One phenylalanine on the target, a bacterial VCBS repeat protein, is touched by every helix of the 63-residue minibinder that serves as the starting design. The structures and binding effects described here all come from computation, and none is an experimental measurement.

Target sequence: MERHLRFLADITGDGRADIVGFGEAGVYVSLARADGTYGPVTRVVDNFAYSAGGWRIDRHPRFLADTTGDGRADIVGFGNAGVYVSRALGNGGFDAPGLIVTNFGYDAGGWRVDQHPRFLADTTGDGRADIIGFGSAGVWLHRS

Starting binder: QARPDDYLLFPVDFEEIQREARRIAADEGPEGATAYFRRLFRDAKVDVPEEALQSFVRFFASR

That phenylalanine is F134, part of a hydrophobic patch with the target's F119 and I132. Beside the patch, the binder's strand pairs with the target strand carrying V139 and L141. Throughout, residues numbered above 100 are the target's, and the rest are the binder's. Each variant is compared with its parent, the best design so far.

The first variant makes two substitutions, F to L at position 14 and F to T at position 59. Predicted binding is sharply reduced. In the parent, these rings on the first and third helices rest against Q115 and P117, respectively. The variant cannot be placed reliably on the target, so its contacts offer no explanation.

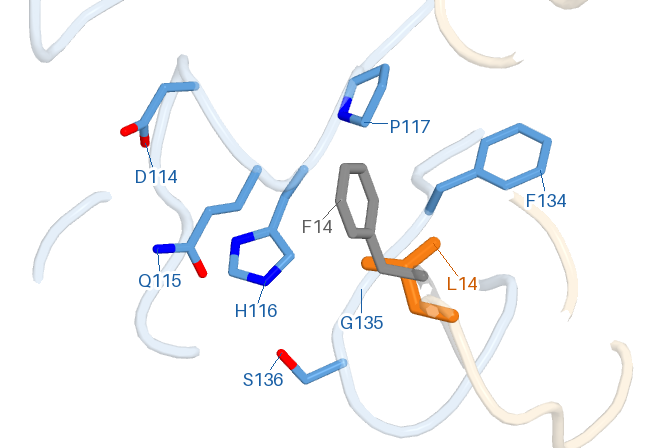
F to L at position 14 near Q115, F134 and G135, with the old side chain gray, the new one orange and target residues blue. In every panel, a dashed line is a polar contact in that particular model; the text follows the consensus of the predictions, so the two can differ.

With F to M at position 56, in the third helix, the modelled interaction gets stronger. Methionine touches F119, I132 and F134, just as the ring did. Its flexible, unbranched chain probably fits among them more comfortably. This variant becomes the parent.

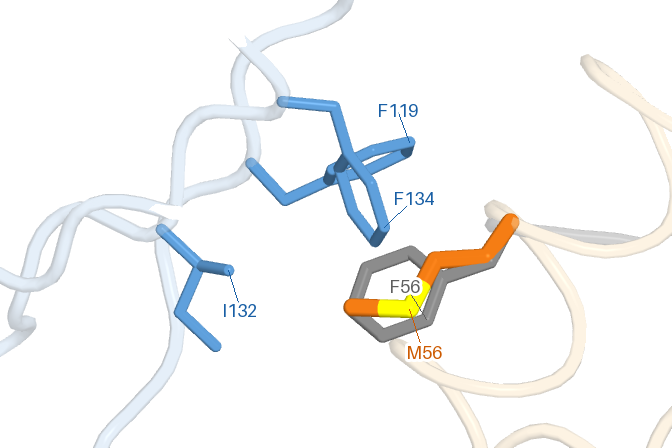
F to M at position 56, with target residues F119, I132 and F134.

The next variant combines D to P at position 5, D to V at position 6, F to R at position 14 and F to L at position 59. Computed binding goes down. Proline has no amide hydrogen to donate, and the backbone bond from position 5 to R143 disappears, while V6 gives up a hydrogen bond to N103. R14 finds the backbone of Q115 and G135, but I17 and F37 leave F134. Those losses may outweigh the new bonds.

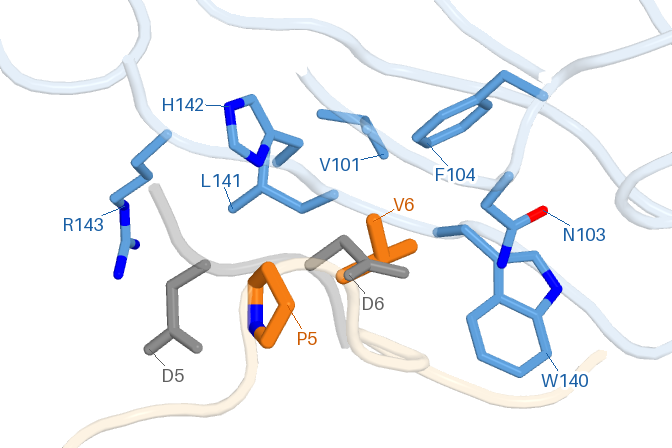
D to V at position 6 and D to P at position 5, near N103, W140, H142 and R143.

D to S at position 47, together with M to L at position 56, is far inferior by the score. S47, in a loop, gains a backbone bond to T123. L56 keeps F119 and F134 but trades I132 for P117, and the binder's strand loses contacts with H142 and R143. Branched leucine may fit the patch poorly, although it is not tested alone.

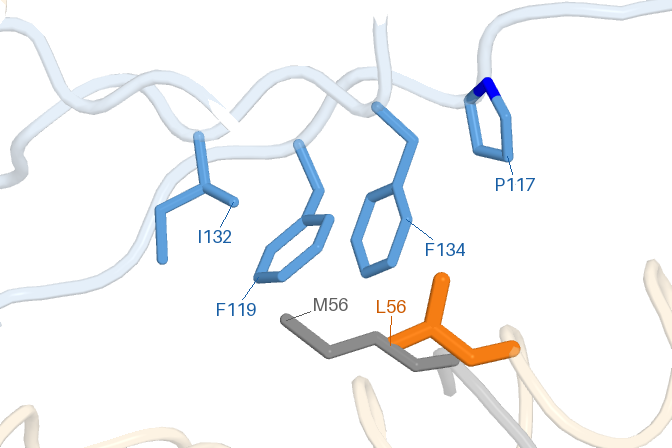
M to L at position 56, among P117, F119, I132 and F134.

When the strand takes L to R at position 8 and F to N at position 10, predicted binding is reduced. R8 stays against W140 and adds a hydrogen bond to the A137 backbone. N10 keeps both the backbone pairing and the contact with V139, but a small polar amide is plausibly a poorer cover for valine than a ring.

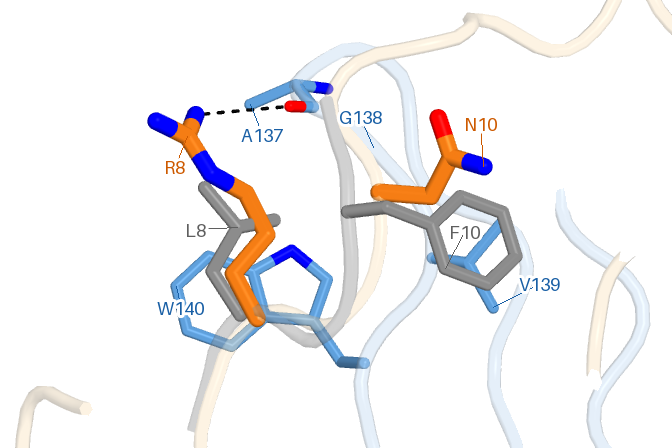
L to R at position 8 and F to N at position 10, beside A137, V139 and W140.

M to F at position 56 is then paired with F to Y at position 59, and the modelled interaction gets weaker. F56 has the same neighbors as methionine, and Y59 adds F119 to its P117 contact. Undoing the earlier gain at position 56 could be enough to explain the result.

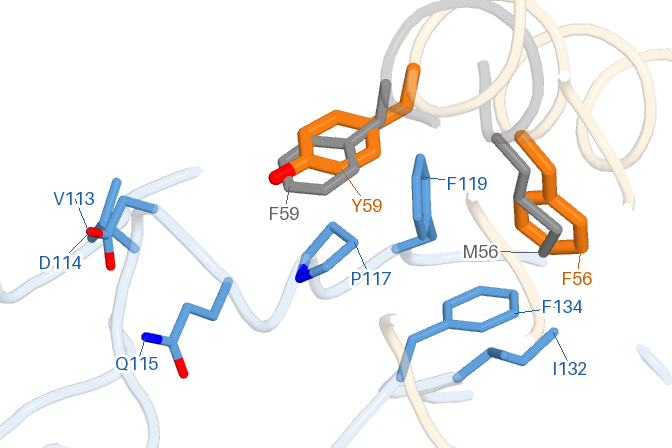
F to Y at position 59 and M to F at position 56, with P117, F119, I132 and F134.

Another variant carries L to F at position 8, D to Q at position 47, P to Y at position 49 and M to K at position 56. Computed binding drops steeply. No dependable complex emerges, so the cause is uncertain. One suspect is lysine, which would put a charge where the parent's methionine meets the hydrophobic patch.

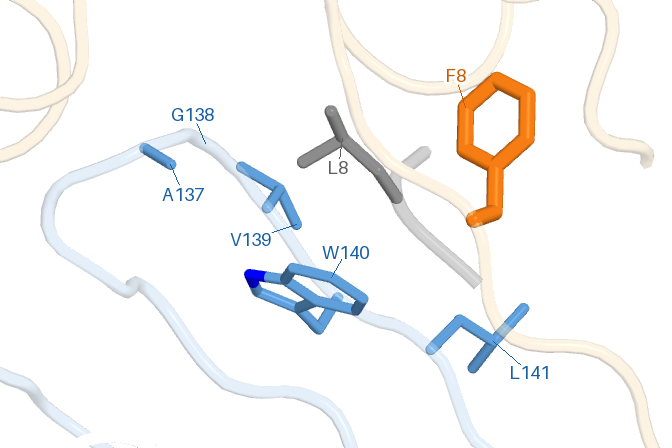
L to F at position 8, near G138 and W140.

Y to E at position 7 with F to W at position 59 leaves predicted binding essentially unchanged. E7 retains the backbone bond to L141, loses the ring's contact with it, and replaces a hydrogen bond to R143 with a salt bridge. W59 spreads beyond P117 to D114, Q115 and F119. The extra contacts bring no net gain, and the parent stays.

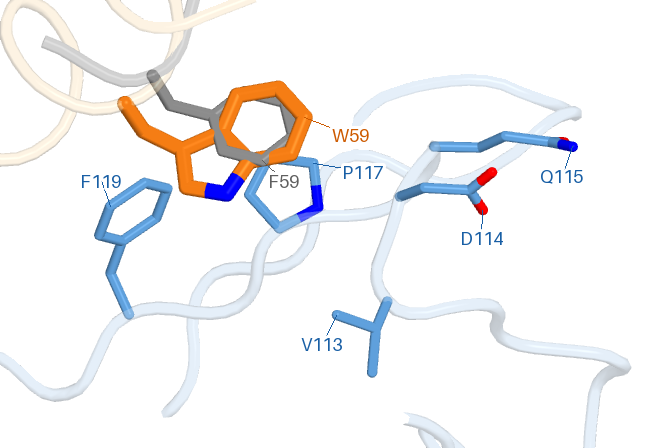
F to W at position 59, with D114, Q115, P117 and F119.

Next come A to L at position 2, L to Y at position 8, F to I at position 10 and F to M at position 37. The result is inferior by the score. L2 only grazes R128, while I10 and M37 keep their respective partners, V139 and F134. Y8, however, moves from G138 and W140 to pair with L141, and D5 and D6 lose hydrogen bonds. The strand appears to have slipped out of its original alignment.

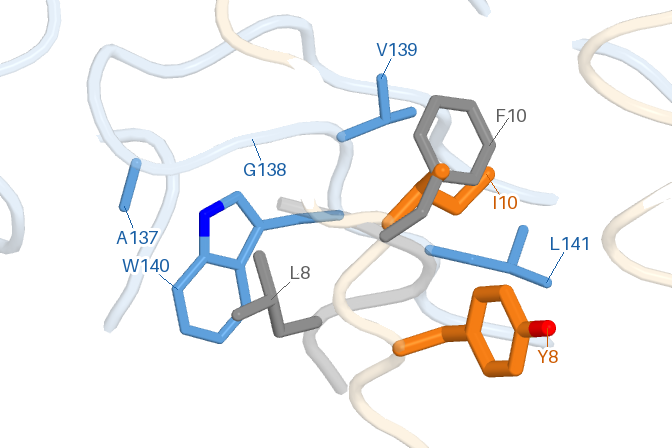
L to Y at position 8 and F to I at position 10, along V139, W140 and L141.

With L to W at position 8 and A to L at position 52, the modelled interaction gets much weaker. L52 reaches F119 from the third helix. Like tyrosine before it, W8 pairs with L141, and Y7 loses its side-chain contact there. The repeated shift suggests that a bulky ring is hard to accommodate beside W140.

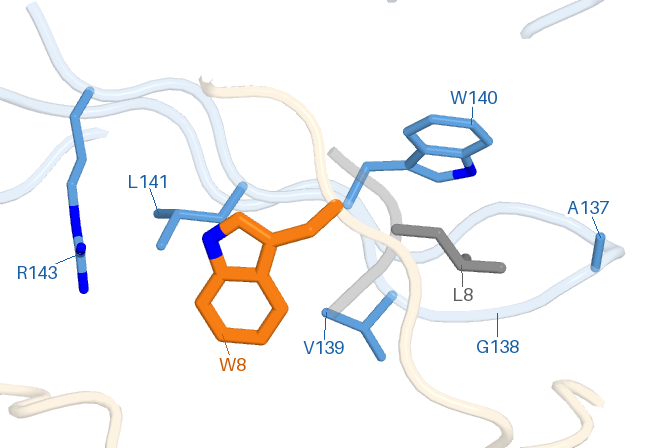
L to W at position 8, near W140, L141 and R143.

Computed binding goes down for the combination of A to E at position 2, P to H at position 4, L to D at position 9 and V to A at position 12. Positions 2, 4 and 12 make little contact before or after. D9, however, loses the backbone bond that leucine made with V139. Aspartate is a poor strand former and may loosen the pairing.

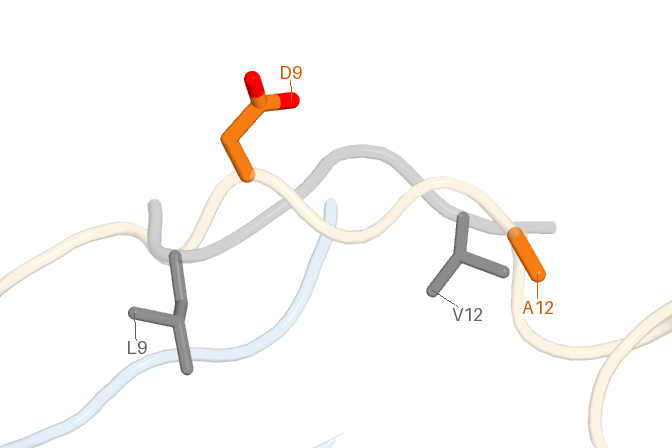
L to D at position 9 and V to A at position 12, with the old binder laid onto the new pose and no target residue close enough to draw.

The following variant has Y to V at position 7 and F to A at position 14. Predicted binding is improved. Valine, which suits strands, keeps the backbone bond to L141 without tyrosine's side-chain contacts. Where F14 leaned on Q115, A14 touches F134 and forms a backbone bond with G135, and neighboring D13 meets S136. A smaller residue seems to let the first helix come closer, though neither substitution is isolated. Both pass into the new parent.

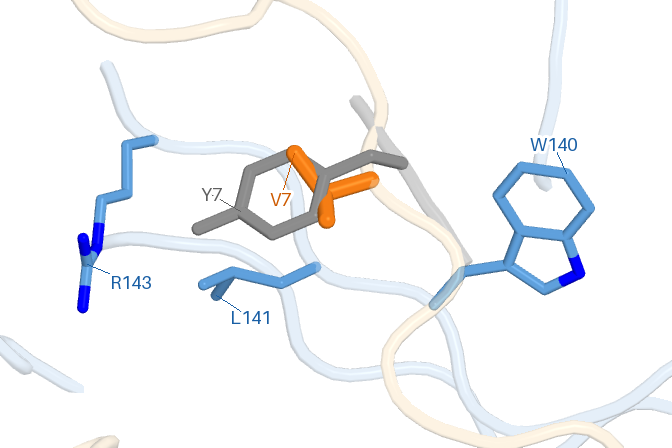
Y to V at position 7, beside W140, L141 and R143.

R to N at position 3 plus D to Q at position 47 makes no clear difference to computed binding, and neither is kept. N3 gives up salt bridges to D126 and D130, but also escapes the like charges of R128 and R143, so the effects may cancel. Position 47 still only brushes D122 and T123.

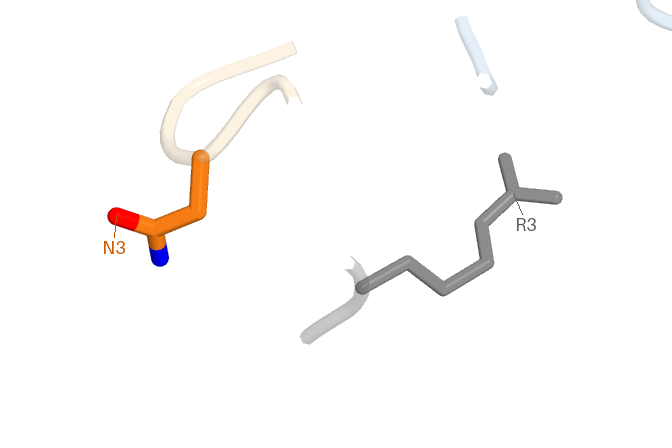
R to N at position 3, with the old binder laid onto the new pose and no target residue close enough to draw.

A further variant brings D to T at position 6, L to R at position 8, V to M at position 12 and A to V at position 52. It is superior by the score and becomes the parent. T6 exchanges W140 for F104 and H142, hydrogen bonding to the latter. R8 keeps G138 and W140 while bonding to the A137 backbone. V52 reaches F119 and A121, whereas M12 remains peripheral. The credit cannot be divided, but R8 appearing here hints that N10 was the liability in their earlier pairing.

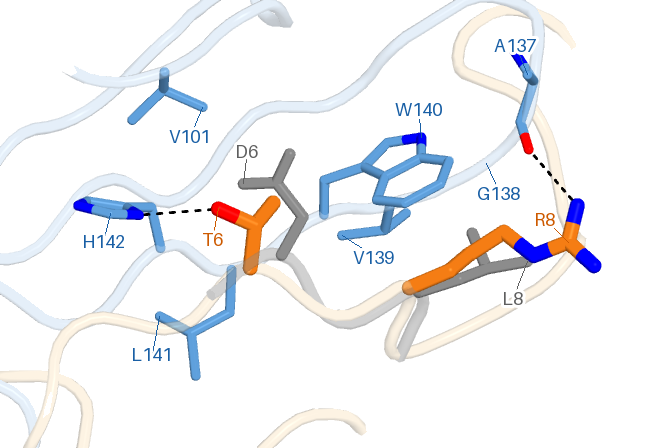
D to T at position 6 and L to R at position 8, with A137, G138, W140 and H142.

After F to M at position 41 and F to I at position 59, predicted binding is greatly reduced. F41, in the second helix, spans I132, F134 and V139, but methionine reaches only F134. The binder's V46, V48 and P49 also lose contacts, and I59 trades Q115 for F119. The broad ring at 41 may support the adjoining loop, although isoleucine could share the blame.

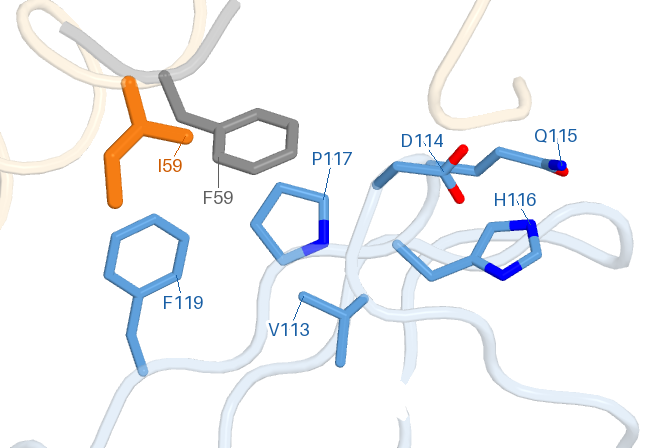
F to I at position 59, near Q115, P117 and F119.

With A to N at position 2, D to S at position 13, S to R at position 55 and F to W at position 59, the modelled interaction holds about steady. N2 makes no lasting contact, S13 stays by S136, and R55 stays by F119. W59 again extends to D114 without evident benefit, while T6 loses its hydrogen bond to H142. The parent is retained.

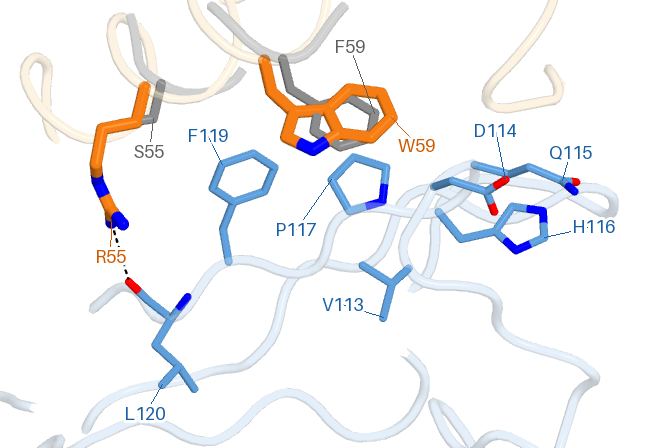
F to W at position 59 and S to R at position 55, with D114, Q115, P117 and F119.

That parent is the best design overall, carrying the substitutions that give T6, V7, R8, M12, A14, V52 and M56. Its predicted binding is greatly improved over the start, and its interface is modelled with confidence.

Final binder: QARPDTVRLFPMDAEEIQREARRIAADEGPEGATAYFRRLFRDAKVDVPEEVLQSMVRFFASR

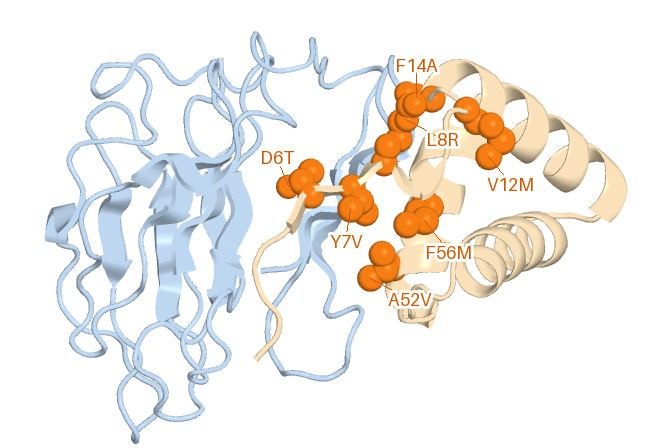
The final complex, with the target pale blue, the binder pale orange and side chains that differ from the start as orange spheres.

Against this target, the predictions favor a strand whose backbone pairs with V139, L141 and R143. The preferred strand has threonine at position 6 by H142, valine at 7, slender arginine at 8 alongside W140, and hydrophobic residues at 9 and 10. Over F119, I132 and F134, the models favor flexible methionine at 56 and a ring at 41, supported by I17, V52, F37 and F60. They also favor a small residue at 14 next to G135 and a ring at 59 on P117, where tryptophan shows no advantage over phenylalanine.

The substitutions to avoid are proline at 5, aromatics at 8, aspartate at 9, asparagine at 10, methionine at 41, leucine or lysine at 56, and non-aromatic residues at 59. Each accompanies weaker predicted binding, but only in combination with other changes, so these cautions are less certain than the isolated preference for methionine over phenylalanine at 56.